# Editing an antibody Fv against bovine mitochondrial thioredoxin

The starting design is an antibody Fv with no reliably predicted position on its target, the thioredoxin domain of mitochondrial thioredoxin from Bos taurus. All structures and binding effects described here are computed, not measured.

Target sequence: TFNIQDGPDFQDRVVNSETPVVVDFHAQWCGPCKILGPRLEKVVAKQHGKVVMAKVDIDDHTDLALEYEVSAVPTVLAMKNGDVVDKFVGIKDEDQLEAFLKKLIG

Starting Fv: VH: QVQLVQSGAEVKKPGASVKVSCKASGYTFTAYPINWVRQAPRQGLEWMGMINPNIGVARYAQKFKDRVTMTRDTSTSTVYMELSSLRSEDTAVYYCARLDLSITDDEIEDYWGQGTLVTVSS VL: DIVMTQTPLSLSVTPGQPASISCRSSESLNVGDDISLLYWYLHKPGQPPQLLIYLASNRQSGVPDRFSGSGSGTDFTLKISRVEAEDVGVYYCMQDLKLPLTFGGGTKVEIK

A model of the two together, with the target as the first chain:
């Protein structure tokens, strides 16, 4: 799991990633984000590197939030080969997150 | 080991401003927001706003947005809350708090400063 | 803003007797199926607020087991099974679902 620092960081570590990436858009003021983040980190860790998790604070990176049309938090994007292939808004439990990641990994 | 230490009590006249400091220690200062909450003698707890200390951006309760400014100094790990155009009803104890209410291993981290009494009287 | 309404405004309790405090929110505090972003604080004069219960029903470390929280959605209850002298103060519920964070109006608990 890593925090996105800037646009070039996002380009390199998410868009150009050879591994599928789940992108967690969050904010420090977002109560539900405090539940989802740790859950997603836990489920991603179980995948043994088949997927990586990037975190984007929307207050730090308003440009990325606009680019990917993220208007609510939490929002999670599934990205593969630089493309958004799935997304959800809000909280999911661990079983739902496992299902989400399984679709991304294949 | 997490500590939030606030500046001392202040007495102000109506129309003045007050700036309360909150020095953080024992954790990575820029990683967690700091909230400000006050309690007036005949009123309940009231959230005033919060600051993201990494980027210095604050969000304020609507009631205070025109009179409050929250800032930080990353070199001293200190946040500040300034309240202007003081009125007698602003007499209160002002608290800074790190309200990390996320679930991690069945433990919640909730840390408060000791409080700063601000008295507004003519 | 989410309005938090507490009842009663005050309680005068004989030591050793139970106390019950109700908190209602203007909208559901549920996140997912089983989590409510509802917190209970005790505020004593001269001290910062003390977190008692997080996520509606979980007791914070160091809080005596005579305190319990229950409820979901919009209706929540804090119970003290046997009130002791150190339990005197004002109790607040708080929600962390949306900014601004909002507290209930408080319930003052006194010893009769």
């Amino acid at each position: 799991t890593f925090n996105i620092q800037d646009g070039p960081d996002f380009q390199d570590r998410v868009v150009n990633s050879e591994t599928p990436v789940v992108v967690d858009f969050h904010a420090q003021w977002c109560g539900p984000c405090k539940i989802l983040g740790p859950r997603l980190e836990k489920v991603v860790a179980k995948q043994h590197g088949k997927v990586v998790m990037a975190k984007v604070d929307i207050d730090d990176h308003t440009d990325l939030a606009l680019e990917y049309e993220v208007s609510a938090v939490p929002t999670v994007l599934a990205m593969k080969n630089g493309d958004v292939v799935d997304k959800f808004v809000g909280i999911k439990d661990e079983d739902q997150l496992e299902a989400f990641l399984k679709k991304l990994i294949g | 080991q997490v500590q939030l230490v606030q500046s001392g009590a202040e007495v102000k006249k109506p129309g003045a401003s007050v700036k309360v400091s909150c020095k953080a220690s024992g954790y990575t200062f820029t990683a967690y927001p700091i909230n400000w909450v006050r309690q007036a003698p005949r009123q309940g707890l009231e959230w005033m706003g919060m600051i993201n200390p990494n980027i210095g951006v604050a969000r304020y309760a609507q009631k205070f947005k025109d009179r409050v400014t929250m800032t930080r100094d990353t070199s001293t790990s200190t946040v500040y809350m300034e309240l202007s155009s003081l009125r007698s009803e602003d007499t209160a104890v002002y608290y800074c708090a790190r309200l990390d209410l996320s679930i991690t291993d069945d433990e919640i981290e909730d840390y408060w400063g000791q409080g700063t009494l601000v008295t507004v009287s003519s | 803003d989410i309005v938090m309404t507490q009842t009663p405004l005050s309680l005068s309790v004989t030591p050793g007797q139970p106390a019950s405090i109700s908190c209602r929110s203007s909208e559901s505090l549920n996140v997912g199926d089983d989590i409510s972003l509802l917190y209970w604080y005790l505020h004593k004069p001269g001290q910062p607020p003390q977190l008692l219960i997080y996520l509606a029903s979980n007791r914070q470390s160091g809080v005596p087991d005579r305190f319990s929280g229950s409820g979901s959605g919009t209706d929540f209850t804090l119970k003290i099974s046997r009130v002791e002298a150190e339990d005197v103060g004002v109790y607040y519920c708080m929600q962390d679902l949306k900014l601004p964070l909002t507290f209930g109006g408080g319930t003052k608990v006194e010893i009769k």

Numbering is sequential along each chain, and antibody residues are marked heavy or light. Each mutant is built on and compared with the template, the best design so far, which stays the same unless stated.

## Heavy CDR2

The first mutant has glutamate in place of heavy Ile55, whose contacts are undefined. Its predicted binding roughly parallels the template's. The added acid leaves the placement uncertain, and isoleucine stays.

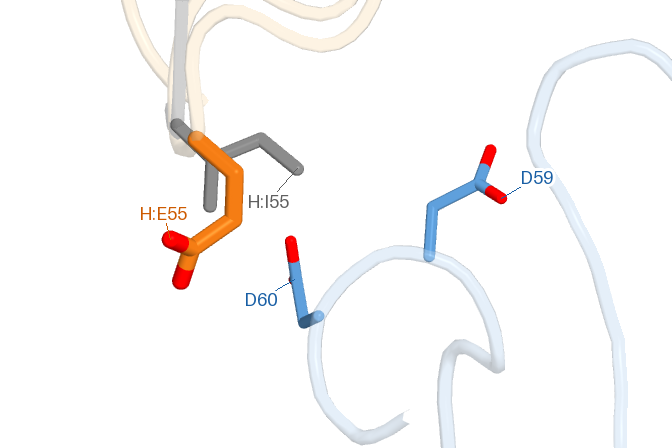
Glutamate (orange) in place of heavy Ile55 (gray), with target Asp59 and Asp60 (blue). Only one of the repeated predictions is pictured each time, with dashes for its possible hydrogen bonds; the discussion ignores those that don't recur across predictions.

With lysine in place of heavy Asn54, also without defined contacts, predicted binding is enhanced. The Fv now takes a definite position, with heavy Lys54 lying against target Asp60 and forming a salt bridge. This charge pairing probably helps anchor the loop, and the mutant becomes the template.

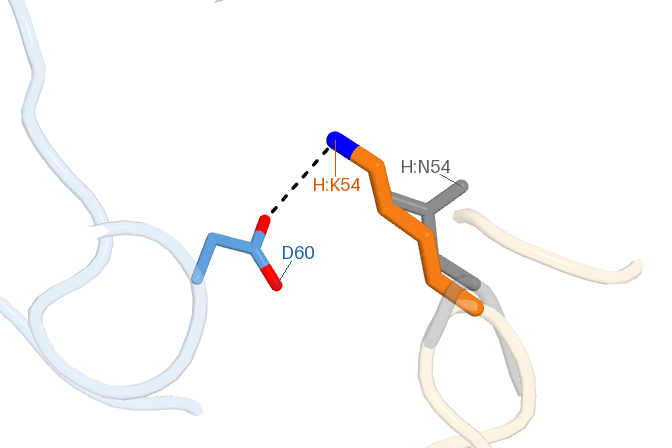
Lysine in place of heavy Asn54, with target Asp60.

## The light-chain loops and heavy CDR3

Heavy Ser102 rests on target Lys34, and light Leu37 on target Gly31, Pro32 and Ile35. With threonine in place of the serine and asparagine in place of the leucine, modelled binding suffers greatly. The placement becomes uncertain, perhaps because a polar amide suits this nonpolar patch poorly, though neither edit is isolated.

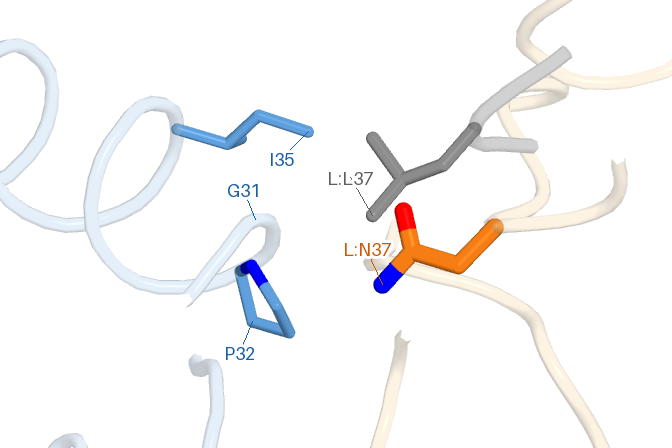
Asparagine in place of light Leu37, with target Gly31, Pro32 and Ile35.

The next mutant has serine in place of light Asp34, phenylalanine in place of light Leu37 and isoleucine in place of light Leu55. The aspartate pairs with target Arg39, and both leucines touch target Ile35. Its predicted binding falls far below the template's. No reliable arrangement emerges; the missing charge or altered side-chain shapes could be responsible.

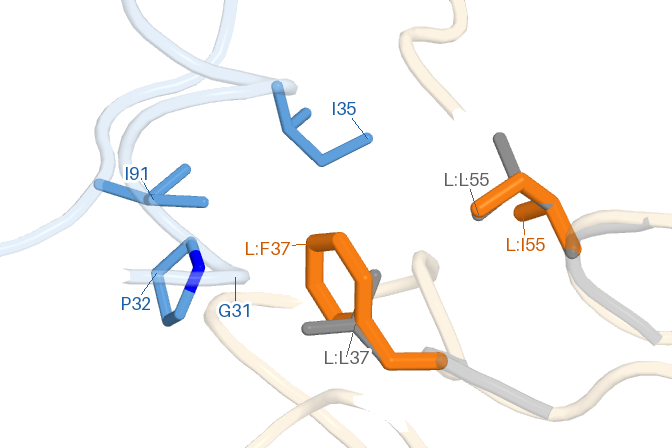
Phenylalanine and isoleucine in place of light Leu37 and Leu55, overlaid on the template's pose, with target Gly31, Pro32, Ile35 and Ile91.

With arginine in place of heavy Ser102, beside target Lys34, and phenylalanine and valine in place of light Leu37 and Leu55, beside target Ile35, computed binding is sharply reduced. The Fv again lacks a clear position. All three mutants replacing light Leu37 share this result, suggesting that leucine fits here, although each carries other edits.

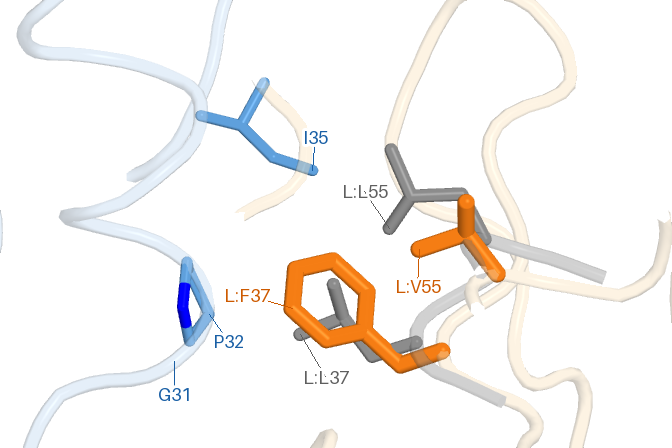
Phenylalanine and valine in place of light Leu37 and Leu55, with target Gly31, Pro32 and Ile35.

Another mutant puts alanine in place of heavy Ser102, again at target Lys34, and leucine in place of light Gly32, which has no stable contact. Predicted binding improves, and both edits enter the template. The alanine keeps the serine's contact, while the leucine reaches target Ile91 and Asp93. Added packing is a plausible cause, but the alanine may also contribute.

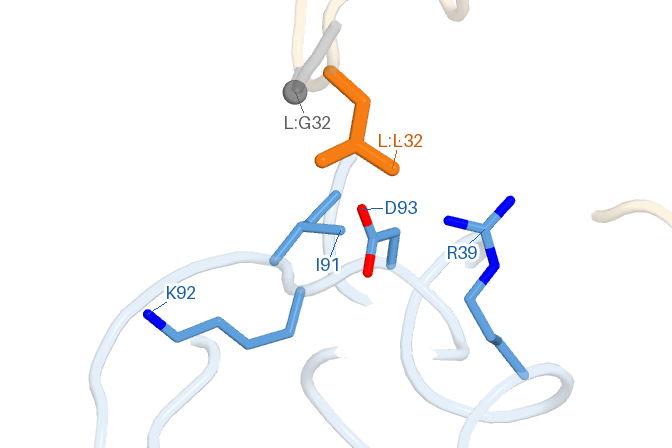
Leucine in place of light Gly32, with target Arg39, Ile91, Lys92 and Asp93.

## Heavy CDR1

Heavy Tyr32 grazes target Gln28, and heavy Pro33 lies against it. With histidine in place of the tyrosine and isoleucine in place of the proline, predicted binding about matches the template's, and neither edit is kept. Heavy Ile33 touches target Gln28 and Trp29, and its backbone and that of heavy Ala31 hydrogen-bond to the glutamine. Heavy Met50 and Asn52 lose their hold on that glutamine, so gains and losses may cancel.

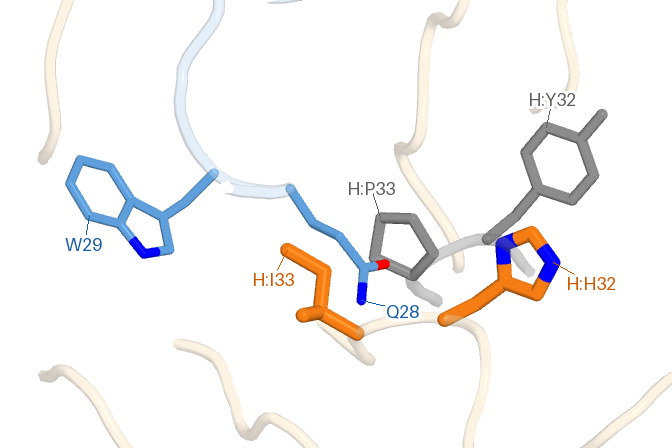
Histidine and isoleucine in place of heavy Tyr32 and Pro33, with target Gln28 and Trp29.

With serine in place of heavy Ala31, which skims target Gln28, and isoleucine again in place of heavy Pro33, modelled binding is essentially unaltered. The isoleucine makes the same contacts, and heavy Met50 and Asn52 again release target Gln28, suggesting another even trade.

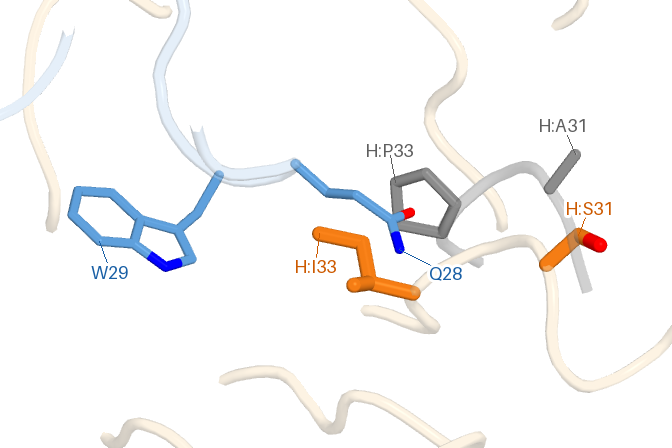
Serine and isoleucine in place of heavy Ala31 and Pro33, with target Gln28 and Trp29.

## Contacts across both chains

Heavy Ile55 covers target Asp59 and Asp60, while light Leu32 meets target Ile91 and Asp93. With histidine in place of the isoleucine and tyrosine in place of the leucine, predicted binding suffers severely. No dependable placement remains, possibly because one or both rings fit poorly.

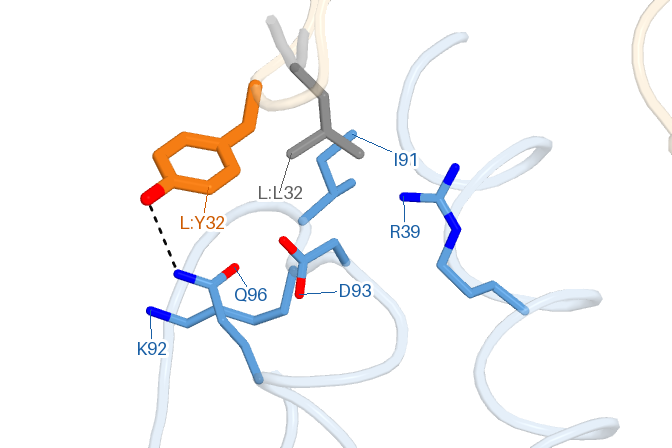
Tyrosine in place of light Leu32, with target Arg39, Ile91, Lys92, Asp93 and Gln96.

A single-edit mutant has arginine in place of heavy Asn52, which hydrogen-bonds to target Gln28. It is predicted to underperform the template by a wide margin. Its position is unresolved; among these neighbours, the long side chain may sacrifice the hydrogen bond without finding room.

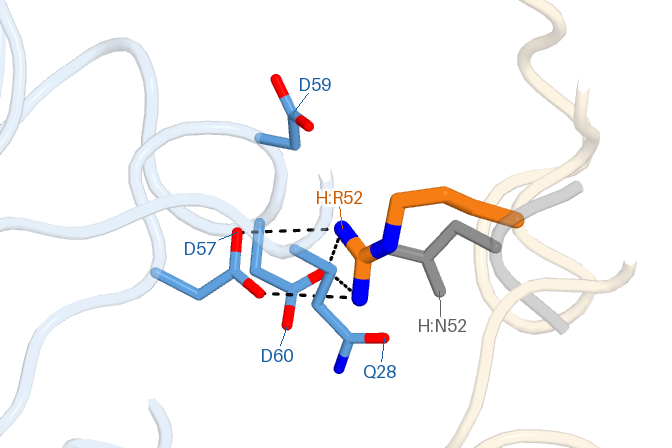
Arginine in place of heavy Asn52, with target Gln28, Asp57, Asp59 and Asp60.

Heavy Arg59 lies on target Trp29 and pairs with target Asp59. Heavy Ala102 touches target Lys34, which pairs with light Asp96. With isoleucine in place of the arginine, aspartate in place of the alanine and asparagine in place of light Asp96, computed binding is greatly reduced. The placement is no longer reliable, plausibly because two salt bridges are removed at once.

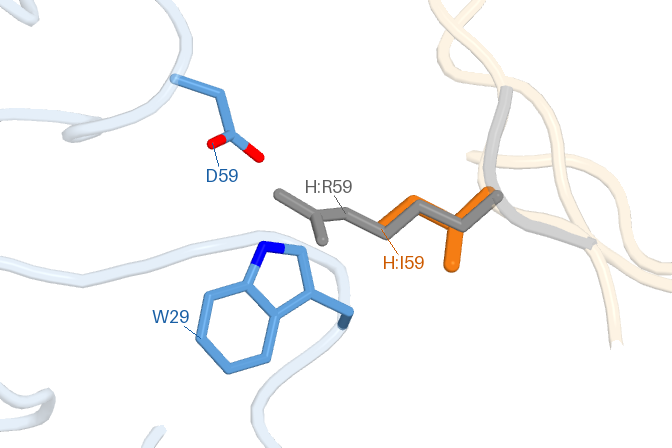
Isoleucine in place of heavy Arg59, overlaid on the template's pose, with target Trp29 and Asp59.

With lysine in place of heavy Pro33, which contacts target Gln28, and phenylalanine in place of light Leu97, which brushes target Pro32, predicted binding suffers badly. No clear complex results. Both edits add bulk, so crowding is possible.

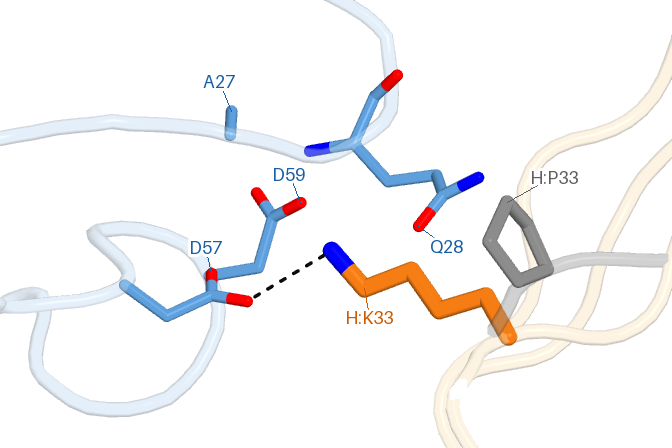
Lysine in place of heavy Pro33, with target Ala27, Gln28, Asp57 and Asp59.

Light Ile35 makes only marginal contact with target Ile35 and Arg39. With tryptophan in its place, modelled binding falls far short of the template's. This edit alone unsettles the Fv's position, suggesting little room for a large ring.

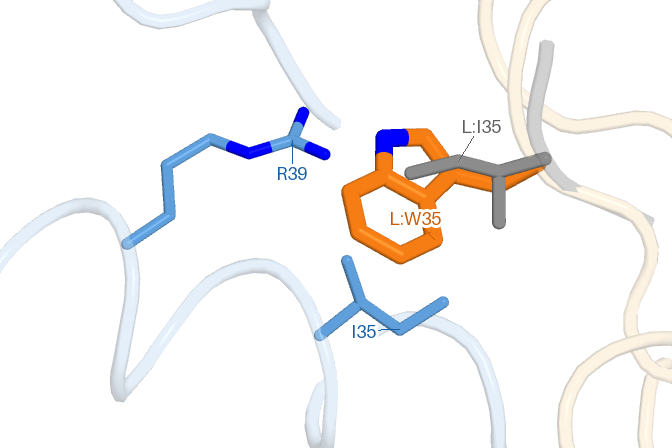
Tryptophan in place of light Ile35, with target Ile35 and Arg39.

With threonine in place of heavy Pro33, against target Gln28, and glycine in place of light Asp34, which has no stable contact in this template, predicted binding is reduced. The threonine backbone bonds to target Gln28 while heavy Met50 and Asn52 release it. Unlike isoleucine, threonine adds no packing on target Trp29, which may leave that loss uncompensated; glycine could also loosen its loop.

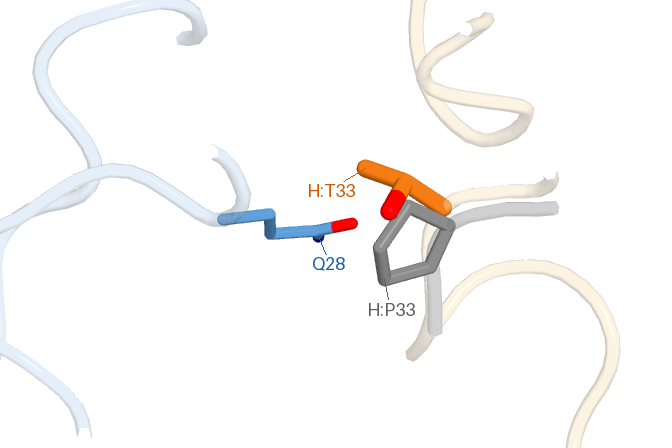
Threonine in place of heavy Pro33, with target Gln28.

The next mutant has isoleucine in place of heavy Pro33, arginine in place of heavy Asn52 and threonine in place of heavy Ile55. The proline and asparagine contact target Gln28, and heavy Ile55 covers target Asp59 and Asp60. Predicted binding improves, and all three edits join the template.

Heavy Arg52 now forms salt bridges with target Asp57 and Asp60, heavy Thr55 hydrogen-bonds to the backbone of target Asp59, and heavy Ile33 engages target Gln28 and Trp29. Some contacts disappear, including a hydrogen bond from the heavy Leu99 backbone to target Lys34. Since arginine alone is strongly unfavorable, context matters. Heavy Ile33 may take over holding target Gln28, freeing heavy position 52 to face the acids, while the smaller threonine may make room.

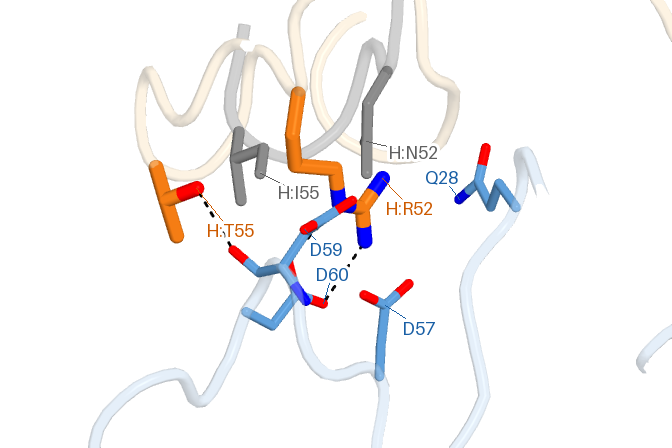
Arginine and threonine in place of heavy Asn52 and Ile55, with target Gln28, Asp57, Asp59 and Asp60.

A mutant with tyrosine in place of heavy Val57, which rests on target Asp59, underperforms the template in predicted binding. The tyrosine finds no lasting contact, and heavy Thr55 loses its hold on target Asp59 and Asp60. The larger ring probably disturbs the loop's seating.

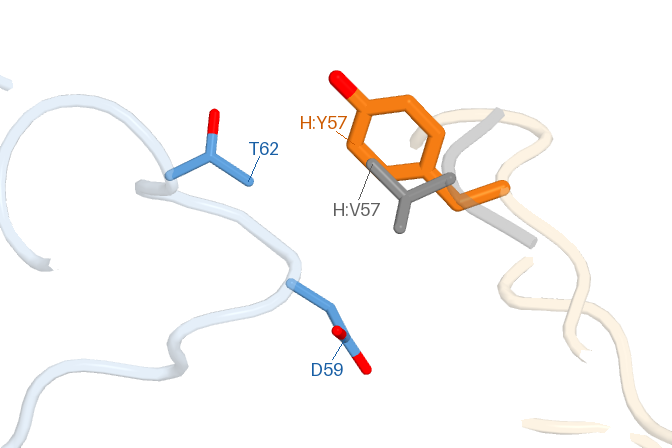
Tyrosine in place of heavy Val57, with target Asp59 and Thr62.

Heavy Ile33 touches target Gln28 and Trp29, and light Leu32 touches target Arg39, Ile91 and Asp93. With serine in place of the isoleucine and tryptophan in place of the leucine, computed binding is much reduced. Serine adds a hydrogen bond to target Gln28, and tryptophan additionally reaches target Ile35 and Lys92. However, heavy position 33 no longer touches target Trp29, and heavy Lys54 loses its salt bridge to target Asp60. These losses may outweigh the gains.

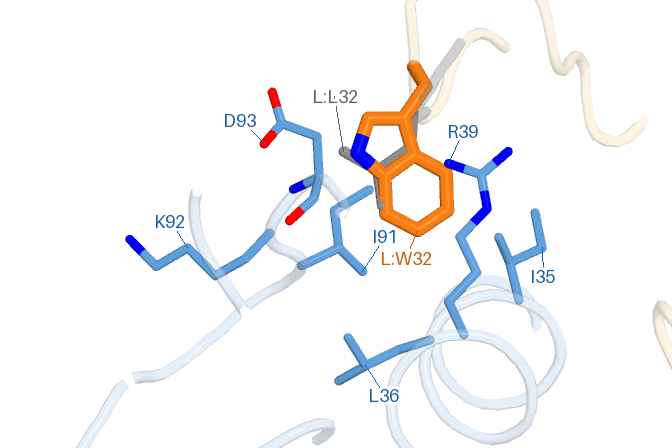
Tryptophan in place of light Leu32, with target Ile35, Arg39, Ile91, Lys92 and Asp93.

With histidine in place of heavy Tyr32, which grazes target Gln28, and leucine in place of light Gln60, which has no stable contact, predicted binding improves, and both edits are kept. Neither residue gains a contact, and light Leu97 loses its packing against target Pro32, so the contacts do not explain the result.

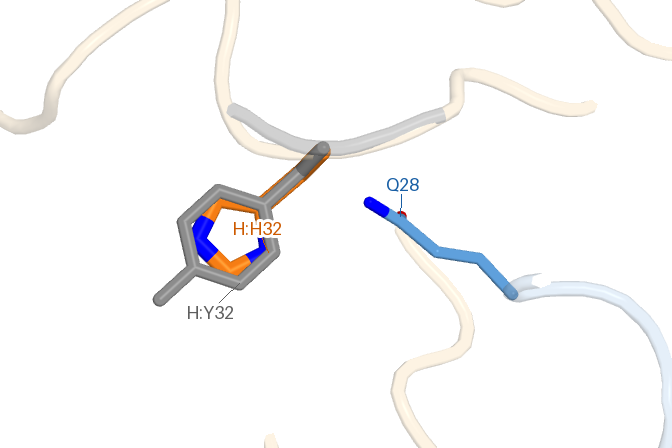
Histidine in place of heavy Tyr32, with target Gln28.

## The whole interface

This last mutant is the best design overall, with a confidently modelled interface and predicted binding far better than the starting design's.

Final Fv: VH: QVQLVQSGAEVKKPGASVKVSCKASGYTFTAHIINWVRQAPRQGLEWMGMIRPKTGVARYAQKFKDRVTMTRDTSTSTVYMELSSLRSEDTAVYYCARLDLAITDDEIEDYWGQGTLVTVSS VL: DIVMTQTPLSLSVTPGQPASISCRSSESLNVLDDISLLYWYLHKPGQPPQLLIYLASNRLSGVPDRFSGSGSGTDFTLKISRVEAEDVGVYYCMQDLKLPLTFGGGTKVEIK

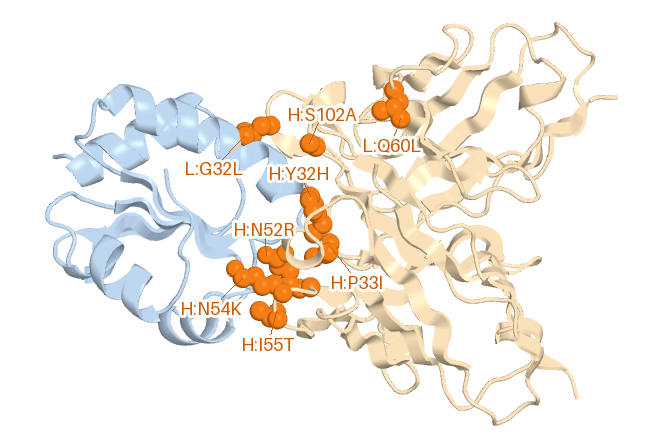
The final complex, with the target pale blue, the Fv pale orange and side chains that differ from the start as orange spheres.

The predictions favor positive charge facing target Asp57, Asp59 and Asp60, supplied by heavy Arg52, Lys54 and Arg59, with compact heavy Thr55 and Val57 alongside. Heavy Arg52 is favored only when tried together with heavy Ile33 and Thr55. Target Gln28 takes backbone hydrogen bonds from heavy Ala31 and Ile33, and target Lys34 pairs with an acid, light Asp96.

Elsewhere the models prefer nonpolar, nonaromatic side chains. Heavy Ile33, heavy Met50 and light Leu99 surround target Trp29. Heavy Ile103 and light Val31, Ile35 and Leu37 cover the patch formed by target Gly31, Pro32 and Ile35, while light Leu32 reaches target Ile91.

The predictions disfavor large rings at light position 35 and heavy position 57. Combined edits also argue, less directly, against rings at light position 32, replacing light Leu37, putting serine, threonine or lysine at heavy position 33, and removing the charges of heavy Arg59 and light Asp96.